The target is a bacterial polymerase beta nucleotidyltransferase domain-containing protein.

Target sequence: MIRQRPLPSDIHDRLHTLGKALERCGGIVFAYLFGGAGKERLDPLSDVDVAVYLDAGVEPGEARLEVVGAATRHLGTDEVDIVILNTAPIALVGRILQSRRVILERDPQRRHRFESLALRHFLDFRVLERRLLAWRYPRG

Starting nanobody, numbered sequentially along the chain: EVQLVESGGGLVQPGRSLTLSCAASGFPVSNYNVGWYRQAPGKQRELVAAIFGNSPVYADSVKGRFTISRDNAKNSIYLQMNSLRPEDTALYYCAAFSLAEAAEYWGQGTQVTVSS

Predicted starting complex, target first:
Amino acid sequence: MIRQRPLPSDIHDRLHTLGKALERCGGIVFAYLFGGAGKERLDPLSDVDVAVYLDAGVEPGEARLEVVGAATRHLGTDEVDIVILNTAPIALVGRILQSRRVILERDPQRRHRFESLALRHFLDFRVLERRLLAWRYPRG
Amino acid sequence: EVQLVESGGGLVQPGRSLTLSCAASGFPVSNYNVGWYRQAPGKQRELVAAIFGNSPVYADSVKGRFTISRDNAKNSIYLQMNSLRPEDTALYYCAAFSLAEAAEYWGQGTQVTVSS
Repeated sequence: MIRQRPLPSDIHDRLHTLGKALERCGGIVFAYLFGGAGKERLDPLSDVDVAVYLDAGVEPGEARLEVVGAATRHLGTDEVDIVILNTAPIALVGRILQSRRVILERDPQRRHRFESLALRHFLDFRVLERRLLAWRYPRG
Repeated sequence: EVQLVESGGGLVQPGRSLTLSCAASGFPVSNYNVGWYRQAPGKQRELVAAIFGNSPVYADSVKGRFTISRDNAKNSIYLQMNSLRPEDTALYYCAAFSLAEAAEYWGQGTQVTVSS
């Protein structure tokens, strides 16, 4: 049973060092904080949102468990959500990029390639999605 | 080794149909987001139809007339174009991308010309 608990009072200090804590996890190419954590606007009952991009051949389920474990130990809370960027829907990735803060980086060229690719295709997706919504819910 | 090769373009009269094909090699299309783009002379390339995950989406200008599909067994992507109009005249490109691979591939394009 997971109970909602306030974040530790020193959560912002812990967030500044989270990337270093995640360095011990194998297979992470880069990682973000996003949402409230990415904008440094956490309220005491918020989840901490973390996204990771995994190297080729890394099993996502095992990596998720290792990251959750490392993050919960470091942050002193189990109110942590982990997104695996490699398999996330384009709509979610696009929203993550809007608020993300890079906290771990092992390969800047791969991160820049990923972000460029994701942003370009997210913008294409948004154009079609907005037209579908307008068609589905016409004004007047 | 990775290739997308379009075919099926040509000159057709308004109101007729064409099927564009895109044969992929070097990667499985089932693991990729796929789409058809077009570029008319003097205009920017625009997305016409795509399959993001399992959901096809279409530009308003082609909705109801064009159908995108993916055949995983043939490792191919198709665009069925019905009720063609002169405004559909363009160079049509097949594209595929994967966030997991951080990879994007484009074909060379196939010309579609709709003219009386």

Every structure and outcome we discuss is computed from a predicted interface, not measured.

## Design 1

We begin in the binder's CDR3 loop: phenylalanine 97 to tyrosine, leucine 99 to aspartate and alanine 100 to glycine. Phe97 rests on target Leu117 and His121, Leu99 sits among target Ile90, Val93, Phe114, Leu117 and Ala118, and Ala100's backbone hydrogen-bonds to target Tyr53 and Asn86.

Relative to the start, our incumbent, these replacements greatly weaken the predicted association, so we drop them. No reliable pose emerges. Burying a charge among hydrophobic residues is a plausible cause, though not isolated here.

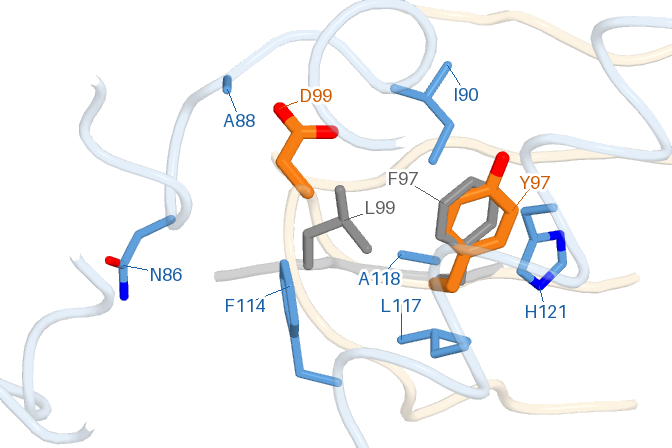
Leucine 99 to aspartate and phenylalanine 97 to tyrosine, overlaid on the earlier pose, with old side chains gray, new ones orange, and target residues, including Phe114 and His121, blue. Each close-up shows one of several predicted models, with close polar atoms joined by dashes; only those that persist from model to model count as bonds in the text.

## Design 2

Next come phenylalanine 97 to tyrosine, alanine 100 to phenylalanine and glutamate 104 to arginine. Phe97 and Ala100 make the contacts just described, while Glu104 forms a salt bridge with target Arg120 and hydrogen-bonds to His121.

The combination severely compromises predicted affinity, and the incumbent stays. The pose is uncertain, but swapping a salt bridge for like charges could contribute.

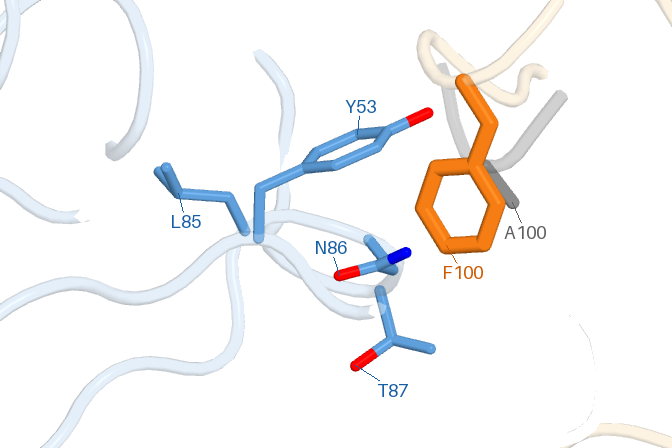
Alanine 100 to phenylalanine, near target Tyr53 and Asn86.

## Design 3

Now take valine 57 to phenylalanine in CDR2, with leucine 99 to valine and alanine 103 to phenylalanine. Val57 leans on target Leu128, Leu99 fills its hydrophobic pocket, and Ala103 grazes target Leu117.

The binder ends up binding far worse in the prediction, with no dependable pose, and we keep the incumbent. Valine may be too short for the pocket, although either new ring could also interfere.

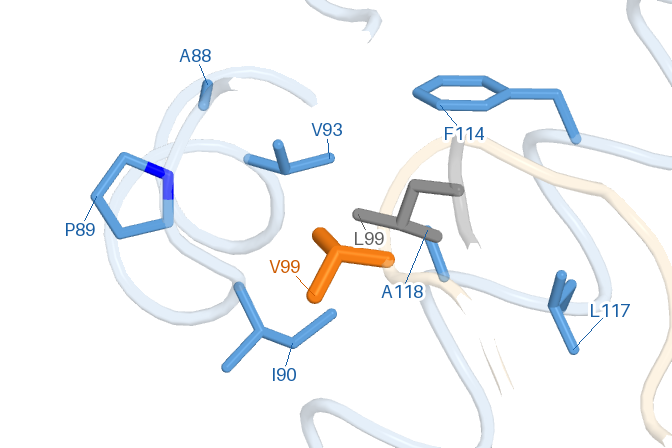
Leucine 99 to valine, overlaid on the earlier pose beside target Val93 and Phe114.

## Design 4

Let's look at valine 57 to tyrosine alone, changing the side chain against target Leu128.

The predicted call is enhanced binding, making this the incumbent. Tyr57 keeps that contact and also reaches target Phe125, so the larger ring probably covers more of the helix's hydrophobic face.

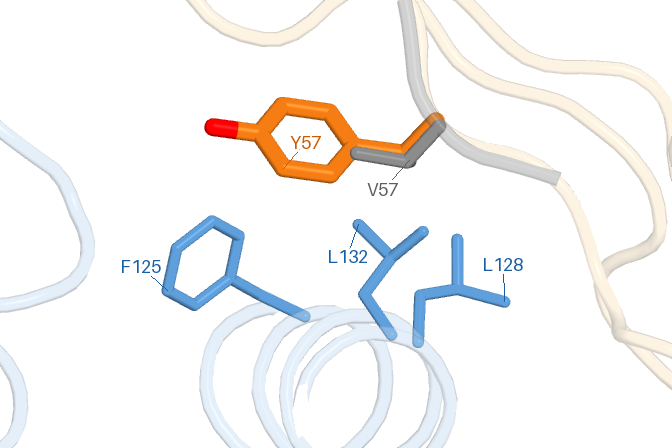
Valine 57 to tyrosine, with target Phe125 and Leu128.

## Design 5

Here we have phenylalanine 52 to tryptophan, tyrosine 58 to leucine and leucine 99 to tyrosine. In CDR2, Phe52 meets target Phe125 and Tyr58 brushes target Leu128; Leu99 occupies the pocket.

This design's modelled binding is far weaker than the incumbent's, so we set it aside. Tyrosine may overfill the pocket, but without a trustworthy pose we cannot assign blame.

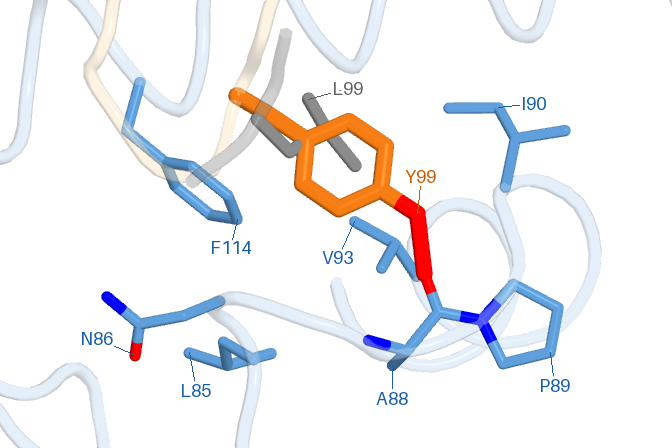
Leucine 99 to tyrosine, among target Ile90, Val93 and Phe114.

## Design 6

Consider alanine 59 to methionine, at a CDR2 position that only skims target Leu128 and Arg131.

Computed affinity is on par with the incumbent, and alanine stays. Methionine merely grazes target Leu128, so its length apparently adds little.

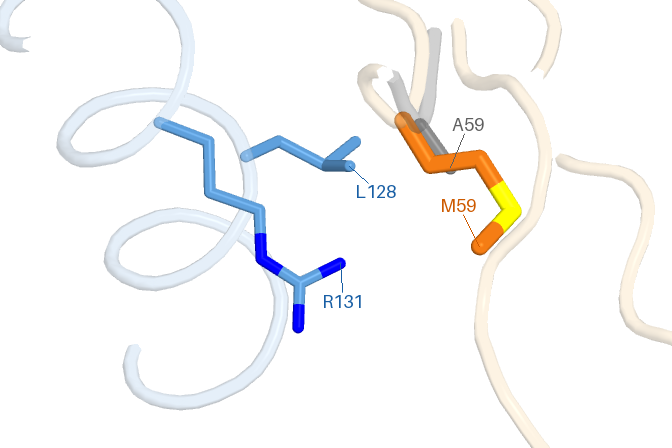
Alanine 59 to methionine, near target Leu128 and Arg131.

## Design 7

We combine phenylalanine 52 to leucine, serine 98 to tryptophan and alanine 102 to valine. Phe52 lies against target Phe125, Ser98 brushes target Leu117, and Ala102 lightly touches target Tyr53, Arg113, Phe114 and Leu117.

Relative to the incumbent, the predicted association weakens sharply, and none is kept. The binder cannot be placed with confidence, so contacts offer no explanation.

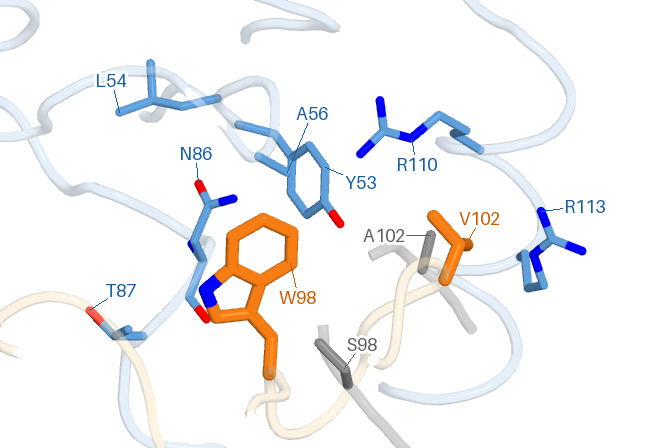
Alanine 102 to valine and serine 98 to tryptophan, near target Tyr53, Asn86 and Arg113.

## Design 8

Now come phenylalanine 52 to tyrosine, tyrosine 57 to glutamine and alanine 103 to arginine. Both old rings touch target Phe125, Tyr57 also covers target Leu128, and Ala103 hardly reaches target Leu117.

Together they boost predicted affinity, and all three enter the incumbent. Tyr52 spans target Ile90 and Phe125, while Gln57 lies against target Leu128 and hydrogen-bonds to Glu129. Arg103 stays marginal, and binder Leu99 loses its packing against target Leu117. The CDR2 contacts may explain the gain, but no replacement is tested alone.

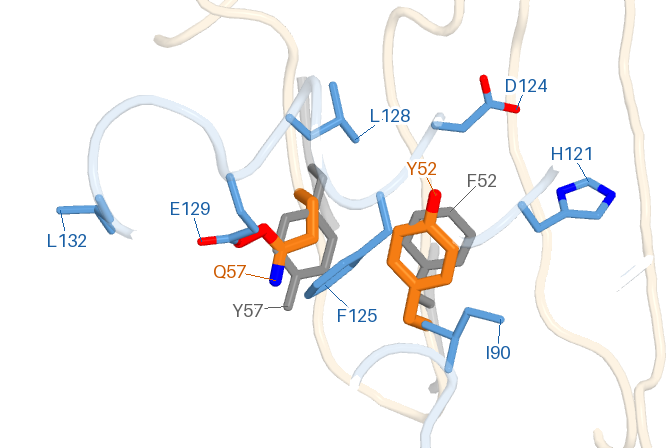
Tyrosine 57 to glutamine and phenylalanine 52 to tyrosine, with target Ile90, Phe125 and Glu129.

## Design 9

Take phenylalanine 97 to leucine, where the ring rests on target Leu117 and His121.

The binder ends up binding far worse in the model, so phenylalanine stays. Leucine touches the same residues, but binder Tyr37 loses packing against target Asp124, and binder Leu99 against target Val93 and Ala118. The ring seems to brace the surrounding interface.

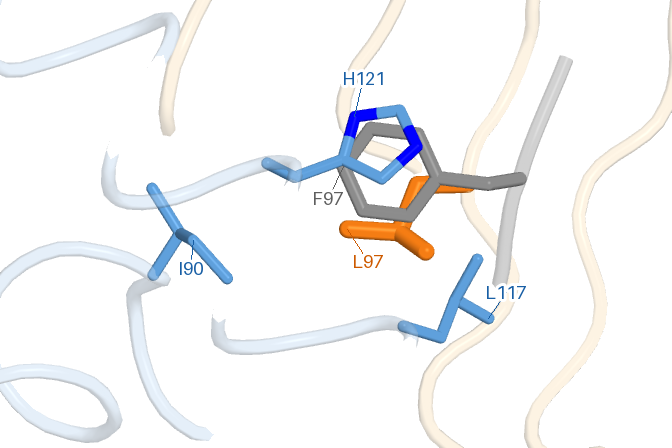
Phenylalanine 97 to leucine, with target Ile90, Leu117 and His121.

## Design 10

Let's look at phenylalanine 97 to leucine alongside alanine 100 to phenylalanine and alanine 102 to isoleucine. Phe97 meets target Leu117 and His121, Ala100 bonds to target Tyr53 and Asn86, and Ala102 now contacts target Phe114.

The predicted call is greatly reduced binding, and the incumbent stands. Ile102 adds contacts with target Tyr53, Arg110 and Arg113, but Phe100 lacks the backbone bond to target Asn86, and Leu99 slips off target Val93. Leu97, already costly alone, could account for the decline.

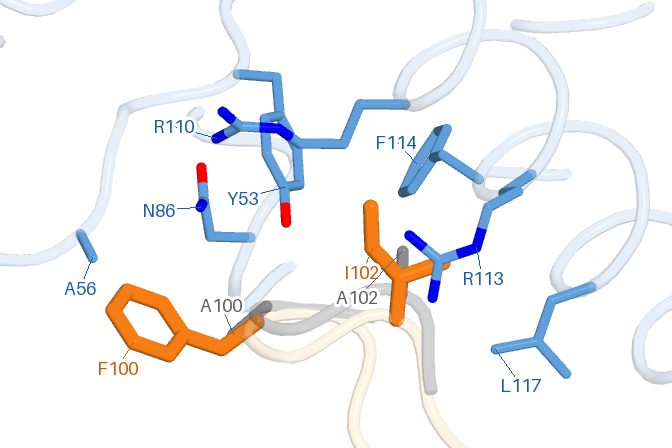
Alanine 102 to isoleucine and alanine 100 to phenylalanine, with target Tyr53, Asn86 and Arg113.

## Design 11

Next is leucine 99 to alanine. The leucine currently nestles against target Ile90, Val93, Phe114 and Ala118.

This design's predicted binding is much weaker than the incumbent's, and leucine stays. No credible pose remains. A methyl group presumably leaves the pocket empty, and here the loss belongs to position 99 alone.

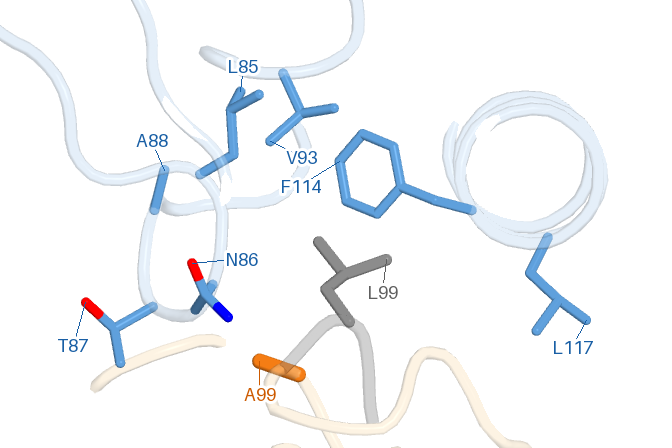
Leucine 99 to alanine, among target Val93, Phe114 and Leu117.

## Design 12

Back in CDR2, we have tyrosine 52 to phenylalanine, glutamine 57 to histidine and tyrosine 58 to valine. Tyr52 touches target Ile90 and Phe125, Gln57 engages target Leu128 and Glu129, and Tyr58 skims target Leu128.

Computed affinity declines steeply, so we retain the incumbent. Phe52 loses target Ile90 and His57 loses target Glu129, while Val58 stays peripheral. Those losses plausibly outweigh binder Leu99 regaining target Leu117.

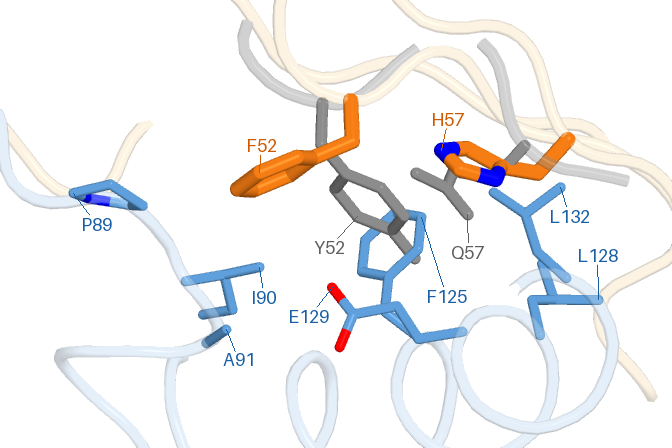
Tyrosine 52 to phenylalanine and glutamine 57 to histidine, with target Ile90, Phe125 and Glu129.

## Design 13

Consider alanine 102 to leucine, where the methyl group sits against target Phe114.

Relative to the incumbent, this strengthens the predicted association, and we carry it forward. Leu102 contacts target Tyr53, Arg110, Arg113 and Phe114. Binder Phe97 takes over target Ile90 from Leu99, which regains target Leu117. Leucine probably fills space between the aromatic rings and the arginines' hydrocarbon stems. Valine and isoleucine came with other replacements, so their own effects here are unknown.

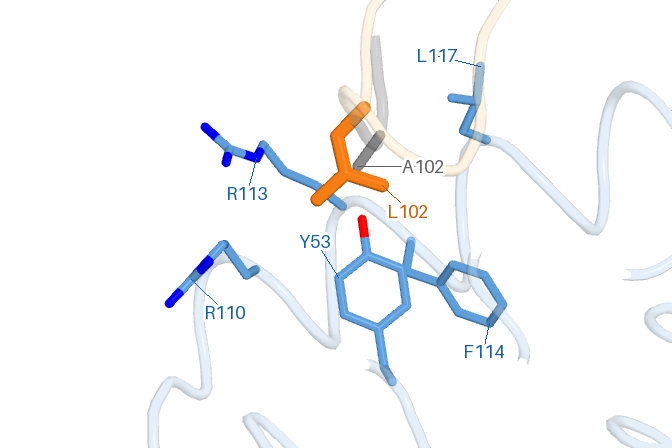
Alanine 102 to leucine, among target Tyr53, Arg110, Arg113 and Phe114.

## Design 14

We turn to alanine 59 to tyrosine. The alanine scarcely reaches target Leu128.

The replacement leaves predicted affinity about the same and is not adopted. Tyrosine does settle against target Leu128, but, as methionine suggests too, bulk at this edge seems to matter little.

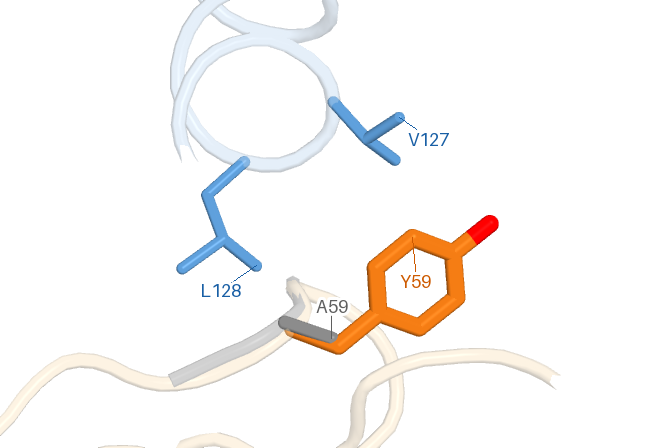
Alanine 59 to tyrosine, beside target Val127 and Leu128.

## Design 15

Here are tyrosine 52 to isoleucine, leucine 99 to aspartate and leucine 102 to phenylalanine. Tyr52 bridges target Ile90 and Phe125, while both leucines lie against target Phe114 and its neighbors.

The binder is expected to end up binding far worse, and the incumbent holds. There is no convincing pose to inspect. Charge in the pocket is again a suspect, though the other replacements may contribute.

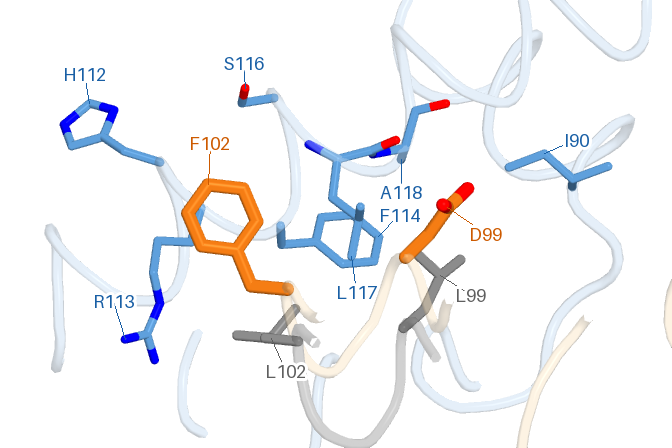
Leucine 99 to aspartate and leucine 102 to phenylalanine, overlaid on the earlier pose near target Phe114 and Leu117.

## Design 16

Let's look at glutamine 57 to arginine. In the incumbent's model, glutamine now only brushes target Leu128 and Glu129.

The predicted call is essentially unchanged binding, so glutamine stays. Arginine lies along target Phe125 and Leu128, and the contacts don't explain why that packing brings no gain.

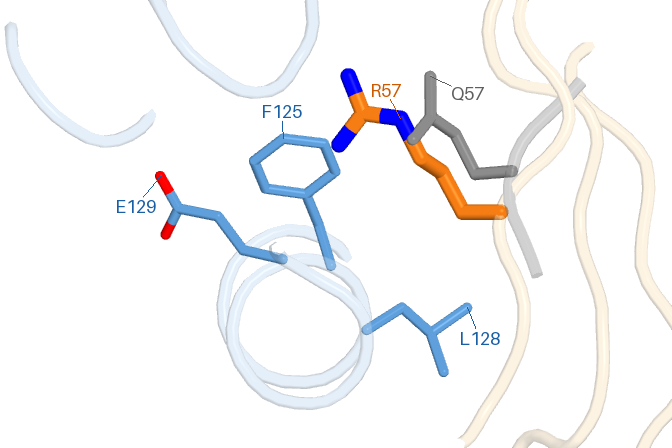
Glutamine 57 to arginine, with target Phe125, Leu128 and Glu129.

## What the predictions favor

The best overall is design 13: EVQLVESGGGLVQPGRSLTLSCAASGFPVSNYNVGWYRQAPGKQRELVAAIYGNSPQYADSVKGRFTISRDNAKNSIYLQMNSLRPEDTALYYCAAFSLAELREYWGQGTQVTVSS

It carries phenylalanine 52 to tyrosine, valine 57 to glutamine, alanine 102 to leucine and alanine 103 to arginine. Its interface is confidently modelled, and its predicted binding is far better than the start's.

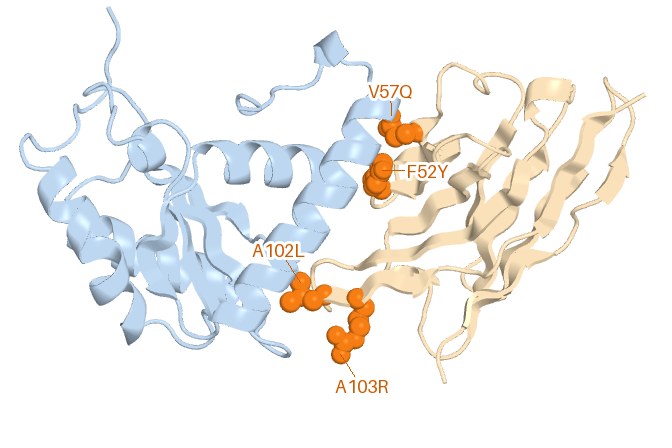
The final complex, with the target pale blue, the binder pale orange, and side chains differing from the start as orange spheres.

The predictions favor a hydrophobic CDR3 core: an aromatic Phe97 against target Leu117 and His121, Leu99 in the pocket by target Phe114 and Ala118, and Leu102 beside target Tyr53. Polar anchors surround it, with Ala100's backbone bonded to target Tyr53 and Asn86, Glu104 paired with target Arg120, and framework Tyr37 bonded to target Asp124.

In CDR2, they favor Tyr52 across target Ile90 and Phe125, together with glutamine or arginine at 57. Bulk at binder position 59 adds little, and Arg103, close to the like charge of target Arg113, has no demonstrated benefit of its own.

They argue most directly against shrinking binder Leu99 or removing the ring at 97. Less certainly, since these replacements come only in combinations, they disfavor charge or a large ring at 99, replacing Ala100, and reversing the charge at 104.